# Designing a Minibinder Against a C39 Family Peptidase from *Lactobacillus delbrueckii*

The target is a C39 family peptidase from *Lactobacillus delbrueckii*; the chain used here may be one domain of a longer protein. The binder is a 67-residue minibinder. Both sequences come first, because every residue below is named by its position in one of them.

Target sequence: MRLNAAPIGQRPLVTGSEIVAARMMINYAGKKVNKCQAAAATPRSSNPNLGFIGNPYSWSGTWIAPSGMARLVQKYLGRYKIMTGASLSALKKQVFSGHPVVTWVSWVDNFPNHALLLTGYNKSRIYYNDPWTGKKSSMTSSTFWNHYAHLTWLGGNHRALSY

Starting binder sequence: SKILKNMDEIIELLQENGINPNKVVRIIEEDGKPYIIYSDDGRIEVRDNPEFRKELKEILKKIKKSQ

Folding the sequences together gives this model.
């Protein structure tokens, strides 16, 4: 089971993986938005539940939580689905319904906090688009779950956003 | 699980070396040396302790290999 979402690299948004993962999801849903537009339309705040902390074009950028990122999704799709707390089964069900899922993960690509667009699964693997590499990739379901469920200061902790 | 242990190990290693894990955006490797990028101002630091560099490199490799 795999959704055909086009992978897109996050550069020049060196810390903007959530923004670009959300952009890929919005594009898959049929709305045109590029990286520049997505970054400009993403709220900025010292509170990650309200907006992106810092500058996503700079290493001074930190992160944005699902509720903050949901504002971009609302702007382009007119709806969103915060899935924080979702089990692996719930994430798979969302993908099966035809909706990719932005997932927060810890220690992928050497980021303590990173975002991947979940696009598919099989019996043993999770398929995703990685904004850092700009490519489609996969890992075992148990490895993905551990990166997604693991509580770092920012990353993982069952954080997810779809529509 | 092995990946959870590796992630806990990197956090503990950072803390043991006076690095607040809550300030780390990314760790990059250049010339065999780890460069730590901090969220405060994007400050980049190389930690010149040979034992720290070796341990960090090994844990990051374990994390990548398990993916």
């Amino acid at each position: 089971m795999r959704l055909n979402a086009a992978p897109i690299g996050q550069r020049p948004l060196v810390t903007g993986s959530e923004i670009v993962a959300a952009r890929m999801m919005i594009n898959y849903a049929g709305k045109k938005v590029n990286k520049c537009q997505a970054a400009a339309a993403t709220p900025r705040s010292s509170n990650p539940n309200l907006g992106f902390i810092g500058n996503p074009y700079s290493w001074s950028g930190t992160w944005i939580a699902p509720s903050g990122m949901a504002r971009l999704v609302q702007k382009y799709l007119g709806r969103y689905k915060i899935m924080t707390g979702a089990s692996l089964s719930a994430l798979k069900k969302q993908v099966f319904s035809g909706h990719p899922v932005v997932t927060w993960v810890s220690w992928v690509d050497n980021f303590p906090n990173h975002a991947l667009l979940l696009t598919g699964y099989n019996k043993s693997r999770i398929y995703y688009n990685d904004p850092w590499t700009g490519k489609k990739s996969s890992m075992t379901s148990s490895t993905f779950w551990n990166h997604y469920a693991h509580l770092t200061w920012l990353g993982g902790n069952h954080r997810a956003l779809s529509y | 699980s092995k990946i959870l242990k590796n992630m806990d190990e990197i956090i503990e290693l950072l803390q043991e070396n006076g690095i607040n894990p809550n300030k780390v955006v990314r760790i990059i490797e250049e010339d065999g040396k780890p460069y730590i990028i901090y969220s405060d101002d994007g400050r980049i630091e190389v930690r010149d302790n040979p034992e720290f560099r070796k341990e960090l490199k090994e844990i990051l490799k374990k994390i990548k290999k398990s993916q």

The structures here are computed, and so is every verdict on binding: a structure prediction model scored each interface, and nothing was measured in the laboratory.

## The site and the starting interface

The target's site is rich in aromatic side chains. W59, W107, F111, W132 and W153 all sit in loops, next to polar loop residues such as S60, S106, D109 and N110. A helix adds T143, N146 and H147, and H150 lies just beyond it.

The binder met this surface with two helices and a small sheet. In its first helix, M7, I10 and L14 rested against the target's W107, while I3 and L4 lay near N146. In its first strand, R26 reached W59, F111 and W132, and I27 paired backbone to backbone with N110. I37 covered W59 from the second strand. L60, S66 and Q67, at the far end of the binder, touched N110, T143, M139 and H147.

Each candidate below was built on the incumbent, the best design up to that point, and compared with it.

## R26→M

R26→M — predicted call: far worse. In the starting design, R26 on the first strand lay against the target's W59, F111 and W132 and hydrogen-bonded to the backbone of D109. With methionine there, the model settled on no reliable placement, so there were no new contacts to read. Methionine is long enough to touch aromatics but has no charge and cannot make that hydrogen bond, which probably accounts for the loss. The starting design remained the incumbent.

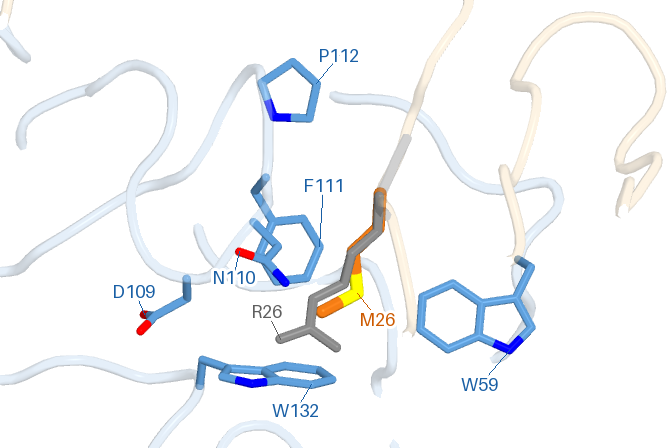
Close-up of R26→M, with the old side chain in gray, the new one in orange and the target's W59, D109, N110, F111, P112 and W132 in blue. Each close-up shows one of several predicted models, with close polar atoms joined by dashes; some don't hold up in repeat predictions, and the text doesn't count them.

## I3→T and I63→L

With I3→T and I63→L in place, binding was predicted to rise. Position 3 opens the first helix, and T3 kept the contacts I3 had with the target's N146 and H147. Position 63, on the second helix, went from grazing W107 and H147 to resting firmly against W107. Elsewhere, the binder's N22 lost its contact with W153. Threonine may suit the polar pair N146 and H147, and leucine the aromatic W107, but the two substitutions were never separated. Both were carried forward in the new incumbent.

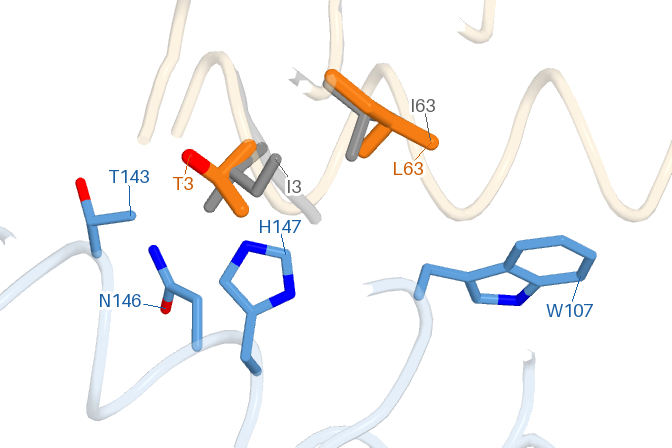
Close-up of I3→T and I63→L, with the target's W107, T143, N146 and H147.

## I27→K

Had the binder acquired I27→K, its complex with the target was predicted to be far less stable. I27 sat on the first strand, its side chain against the target's W107 and its backbone hydrogen-bonded to N110. The lysine variant gave no dependable pose. The likely reason is that a charged side chain was put where a greasy one had been covering a tryptophan. The incumbent stood.

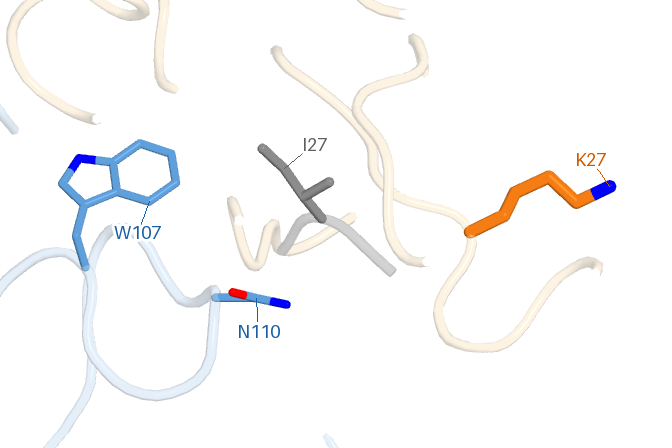
Close-up of I27→K, laid onto the earlier design's pose, with the target's W107 and N110.

## L4→E and I10→K

Predicted affinity for the variant with L4→E and I10→K went down sharply. Both positions are on the first helix. L4 had lain against the target's N146 and H150, and E4 found no steady partner; K10 still touched W107, as I10 had. The rest of the interface shifted too. The binder's I11 gained W153, and Q67 gained V108 and a hydrogen bond to the backbone of D109, but T3 lost H147, L14 lost W107 and S66 lost its backbone hydrogen bond to T143. Two charges replacing two hydrophobic residues plausibly weakened the helix's hold, though neither can be blamed alone. The incumbent was kept.

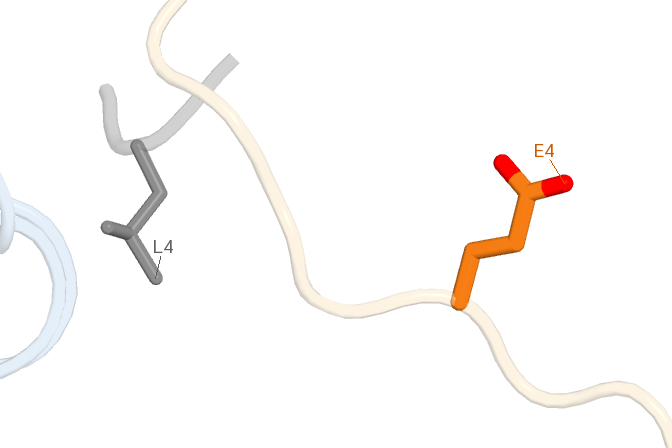
Close-up of L4→E, with the old binder laid onto the new pose and no target residue close enough to be drawn.

## I11→F

Introduced into the incumbent, I11→F produced a predicted loss in binding to the target. I11, on the first helix, had only brushed the target's W107 and T152, whereas F11 pressed against L151 and W153. Other residues gained as well: M7 met L151, P21 met W153 and V25 met T62. The cost fell on the first strand, where R26 lost its hydrogen bond to the backbone of D109 and its contact with N110, and I27 lost its backbone pairing with N110. The bulkier ring may have shifted the binder at the strand's expense. The incumbent did not change.

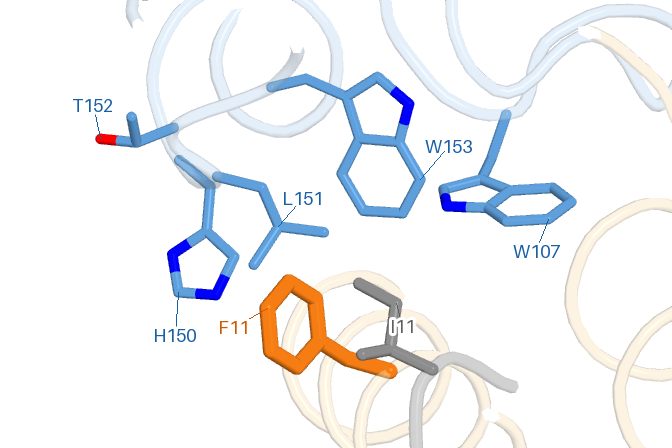
Close-up of I11→F, with the target's W107, H150, L151, T152 and W153.

## L14→N

L14→N — predicted call: far worse. L14, toward the end of the first helix, rested against the target's W107. The asparagine variant had no placement the model could trust. Asparagine is close to leucine in size but polar, so the loss of hydrophobic cover over the tryptophan is the probable cause. The incumbent held.

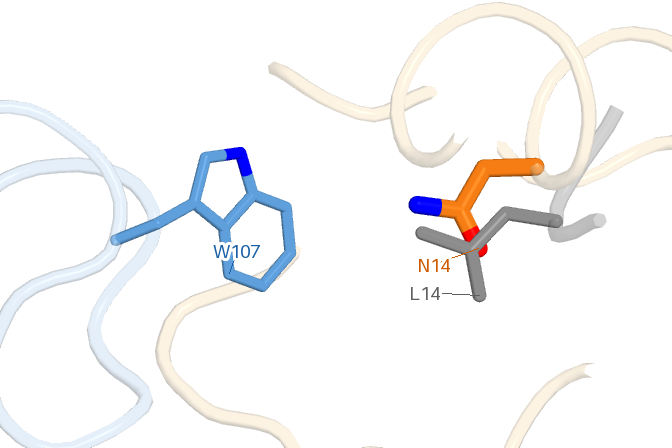
Close-up of L14→N, with the target's W107.

## L4→I and L14→P

With L4→I and L14→P in place, binding was predicted to fall steeply. In the incumbent, L4 lay against the target's N146 and H150, and L14 against W107; the double variant yielded no reliable pose for either. Proline tends to disrupt helices, which makes it the likelier culprit, but this pair does not show what L4→I did by itself. Neither substitution was kept.

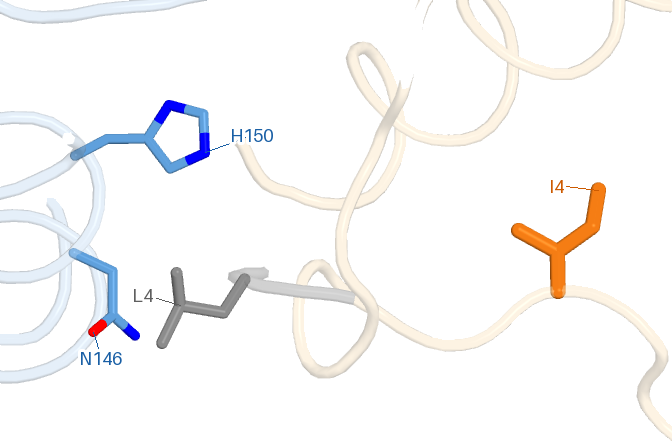
Close-up of L4→I, laid onto the earlier design's pose, with the target's N146 and H150.

## V24→F

If the binder took on V24→F, the complex was predicted to be far less stable. V24 sits in the loop just before the first strand and rested against the target's P112. With phenylalanine, the model could not place the binder consistently. The ring is much larger than valine's side chain and may simply not have fitted beside P112. The incumbent was unchanged.

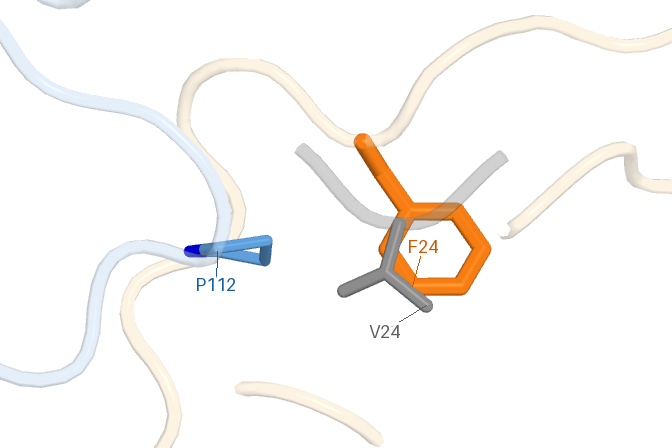
Close-up of V24→F, with the target's P112.

## M7→W and V24→F

Predicted affinity for the variant with M7→W and V24→F dropped heavily. M7, on the first helix, had touched the target's W107, N146 and H150, and V24 again covered P112. No trustworthy pose emerged. Since V24→F had already done as badly alone, this candidate says little about tryptophan at position 7. The incumbent carried on.

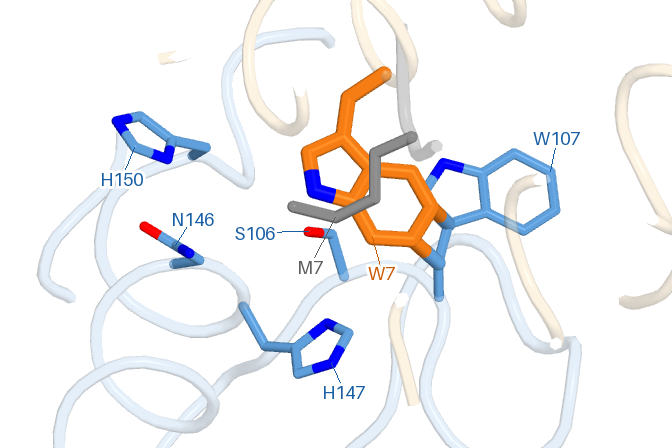
Close-up of M7→W, with the target's S106, W107, N146, H147 and H150.

## T3→Y and V24→M

Introduced into the incumbent, T3→Y and V24→M produced a large predicted loss in binding to the target. T3 had been in contact with the target's N146 and H147, and V24 with P112. Once more the model found no settled arrangement. Both new side chains are bulkier than the ones they replaced, so crowding is a fair guess, but either could have been responsible. The incumbent stayed.

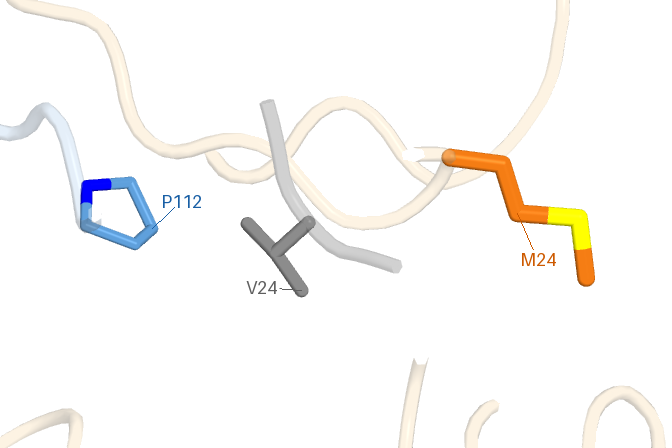
Close-up of V24→M, laid onto the earlier design's pose, with the target's P112.

## N22→G and R26→K

N22→G and R26→K — predicted call: better. N22, in the loop before the first strand, had made only marginal contact with the target's T152, W153 and L154; G22 just grazed W153. K26 kept most of what R26 had: W59, F111, W132 and the hydrogen bond to the backbone of D109, losing only N110. Lysine preserves the positive charge that methionine lacked, which may be why it was tolerated here. The contacts do not explain the gain itself, and the two substitutions were not tested apart. Both entered the new incumbent.

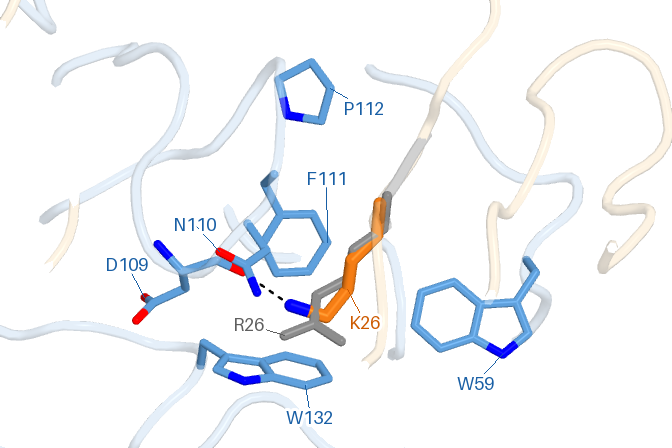
Close-up of R26→K, with the target's W59, D109, N110, F111, P112 and W132.

## M7→Q and V25→Q

With M7→Q and V25→Q in place, binding was predicted to fall. Q7 exchanged M7's contacts with the target's S106 and N146 for hydrogen bonds to S106 and H147, while touching W107 and H150. On the first strand, V25 had only skimmed the surface; Q25 lay against T15 and W59 and hydrogen-bonded to the backbone of W59 and G61. The binder's I27 gained a backbone hydrogen bond to N110, while I28 lost W59 and Q67 lost its packing on H147. New hydrogen bonds were evidently not enough, and the pair alone does not say which substitution did the harm. The incumbent remained.

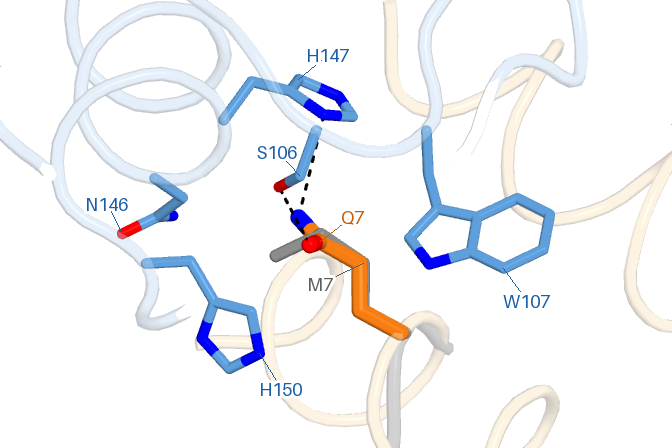
Close-up of M7→Q, with the target's S106, W107, N146, H147 and H150.

## G42→W

Given G42→W, the binder was predicted to form a far less stable complex with the target. G42 lies on the third strand and barely met the target's W59 and S60. The tryptophan variant had no dependable pose. Putting the largest side chain where there had been none probably demanded more room than this spot offers. The substitution was dropped.

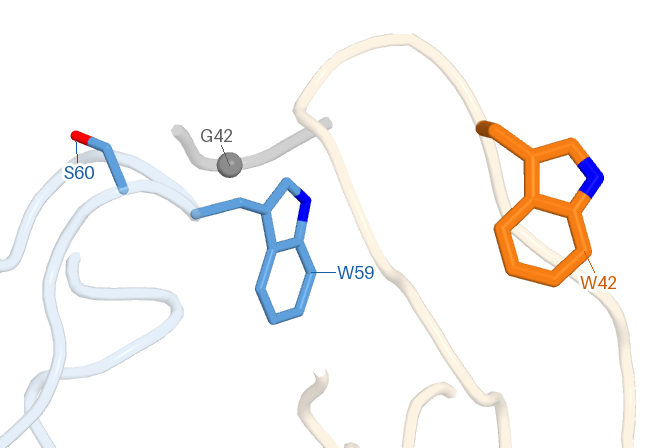
Close-up of G42→W, laid onto the earlier design's pose, with the target's W59 and S60.

## L4→I and L14→F

Predicted affinity for the variant with L4→I and L14→F went down by a wide margin. L4 had covered the target's N146 and H150, and L14 had covered W107; neither replacement kept a steady contact, and the binder's Q67 also lost M139. Both new residues are hydrophobic, so polarity cannot be the explanation. Shape may matter at these positions, but the pair leaves open which one. The incumbent was retained.

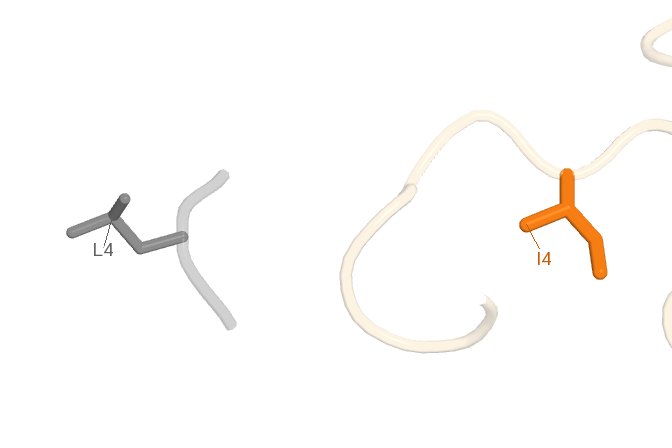
Close-up of L4→I, with the old binder laid onto the new pose and no target residue close enough to be drawn.

## V25→Q

Introduced into the incumbent, V25→Q produced a predicted gain in binding to the target. As in the earlier pair, Q25 rested on the target's T15 and W59 and hydrogen-bonded to the backbone of W59 and G61, where V25 had made only glancing contact. I27 again gained a backbone hydrogen bond to N110, and I28 again lost W59. A longer, polar side chain probably suits the exposed backbone here. Because the earlier pair was built on the same incumbent, the comparison also points to M7→Q as its harmful half. V25→Q was carried forward.

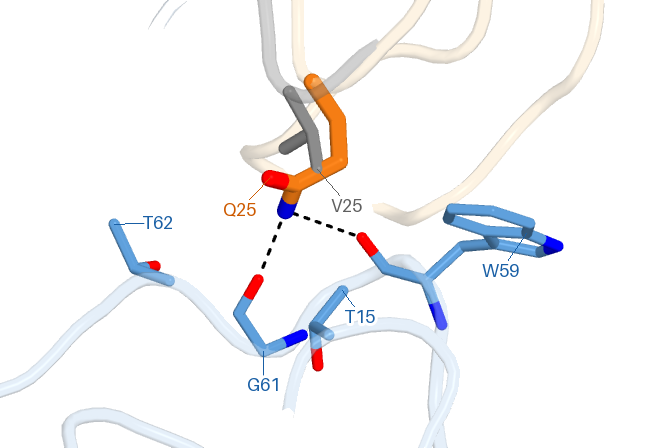
Close-up of V25→Q, with the target's T15, W59, G61 and T62.

## M7→E

M7→E — predicted call: far worse. M7 had lain against the target's S106 and W107. E7 still touched W107 and added hydrogen bonds to S106 and H147, yet Q25 lost its packing on T15 and W59, and the binder's L60 lost N110. A negative charge beside the tryptophan was probably a poor exchange for methionine's hydrophobic contact. The incumbent persisted.

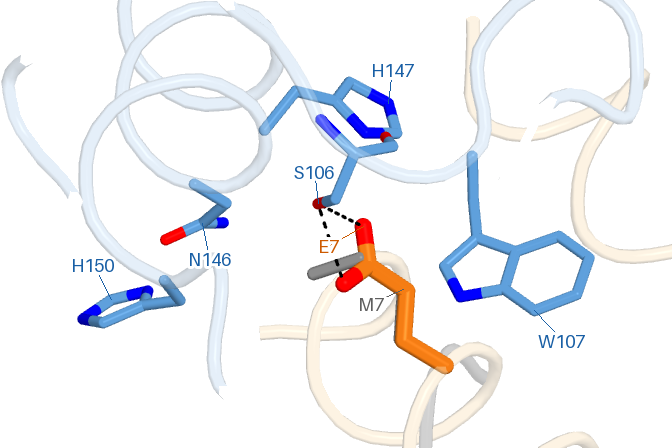
Close-up of M7→E, with the target's S106, W107, N146, H147 and H150.

## S39→E and L60→H

With S39→E and L60→H in place, binding was predicted to fall drastically. S39, in a loop, had only light contact with the target's W59, S60 and T62; L60, on the second helix, rested against N110. No reliable pose was found, so there were no new contacts to explain the result, and nothing separates the two substitutions. The incumbent was kept.

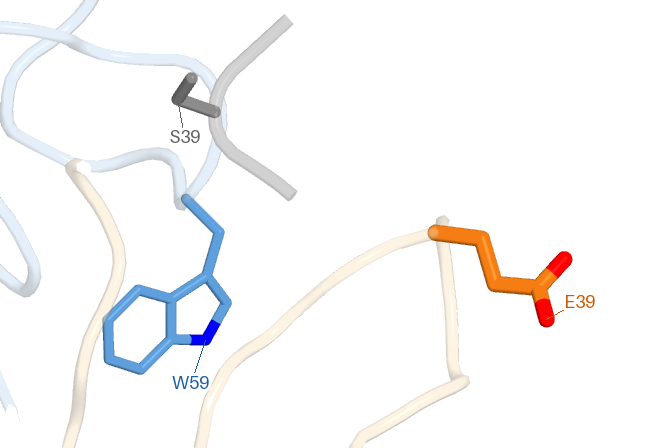
Close-up of S39→E, laid onto the earlier design's pose, with the target's W59.

## D40→L

Were the binder to carry D40→L, its complex was predicted to be about as stable as before. D40, in the same loop, had just touched the target's S60, while L40 lay against S60 and T62. Q25 gained T62, I27 gained N110 and E29 gained a hydrogen bond to N110, but Q25 gave up T15, W59 and its hydrogen bond to W59's backbone. These gains and losses may roughly have cancelled. With no clear advantage, the substitution was not adopted.

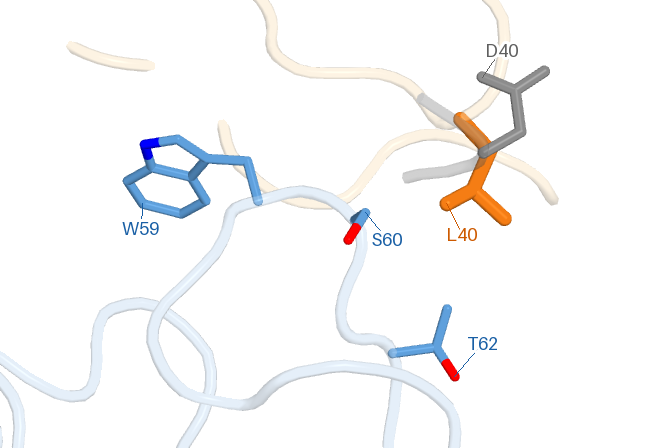
Close-up of D40→L, with the target's W59, S60 and T62.

## I10→F and I37→F

Predicted affinity for the variant with I10→F and I37→F went down greatly. I10, on the first helix, had rested on the target's W107, and I37, on the second strand, on W59. The double variant gave no settled pose. Phenylalanine is also hydrophobic, so its larger ring is the more plausible problem, but the two positions cannot be told apart. The incumbent stood.

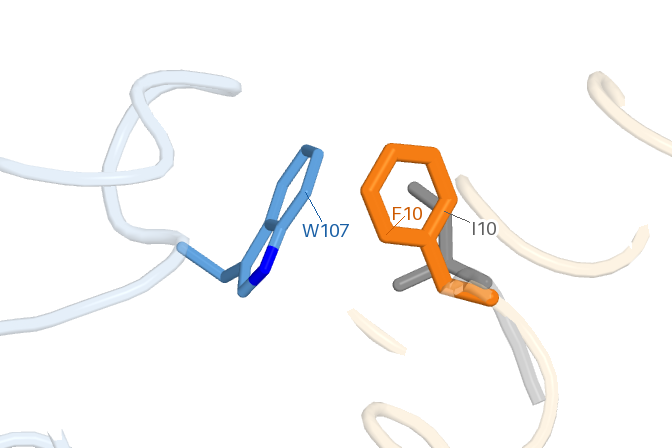
Close-up of I10→F, laid onto the earlier design's pose, with the target's W107.

## The best design overall

The best design was the incumbent that V25→Q had produced. It carries I3→T, N22→G, V25→Q, R26→K and I63→L, and was predicted to bind far better than the starting design, with a confidently modelled interface.

Final binder sequence: SKTLKNMDEIIELLQENGINPGKVQKIIEEDGKPYIIYSDDGRIEVRDNPEFRKELKEILKKLKKSQ

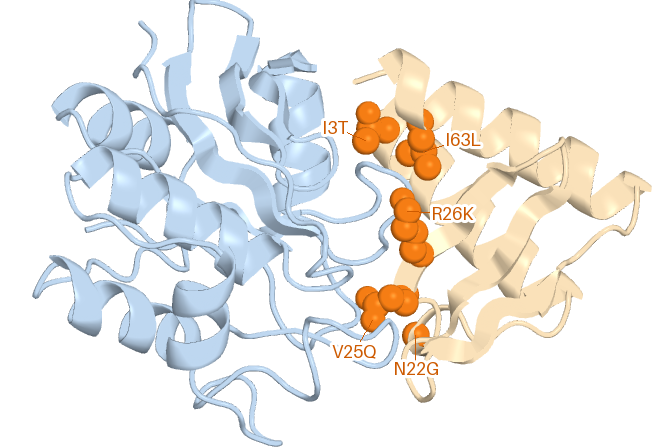
The whole final complex, with the target in pale blue, the binder in pale orange and the side chains that differ from the start shown as orange spheres.

## What this target wants from a binder

The predictions favor a hydrophobic first helix over the target's W107. L14 is the clearest case: asparagine failed there alone, and proline and phenylalanine failed in pairs with L4→I. M7 also looks best left as methionine, since glutamate was far worse alone and glutamine appeared harmful when the two V25→Q candidates were compared. Both added hydrogen bonds, which did not make up for the change. I11 should not grow to phenylalanine. L4 and I10 appear to matter, but were only ever changed alongside another residue.

On the first strand, position 26 favors a long, positively charged side chain that can lie among W59, F111 and W132 and hydrogen-bond to the backbone of D109. Arginine and lysine both served, though lysine was tested only with N22→G; methionine did not. Position 27 wants a hydrophobic residue against W107, not lysine. Position 25 favors glutamine, which reaches the backbone of W59 and G61.

Added bulk was a recurring risk. V24 should stay small beside P112, as phenylalanine failed there alone, and G42 should not become tryptophan. Position 40 seems indifferent to leucine.

Some lessons remain tentative. T3 and L63 arrived together, as did G22 and K26, so their separate contributions are unknown. S39, I37 and L60 were changed only in failing pairs, which makes keeping them the cautious choice.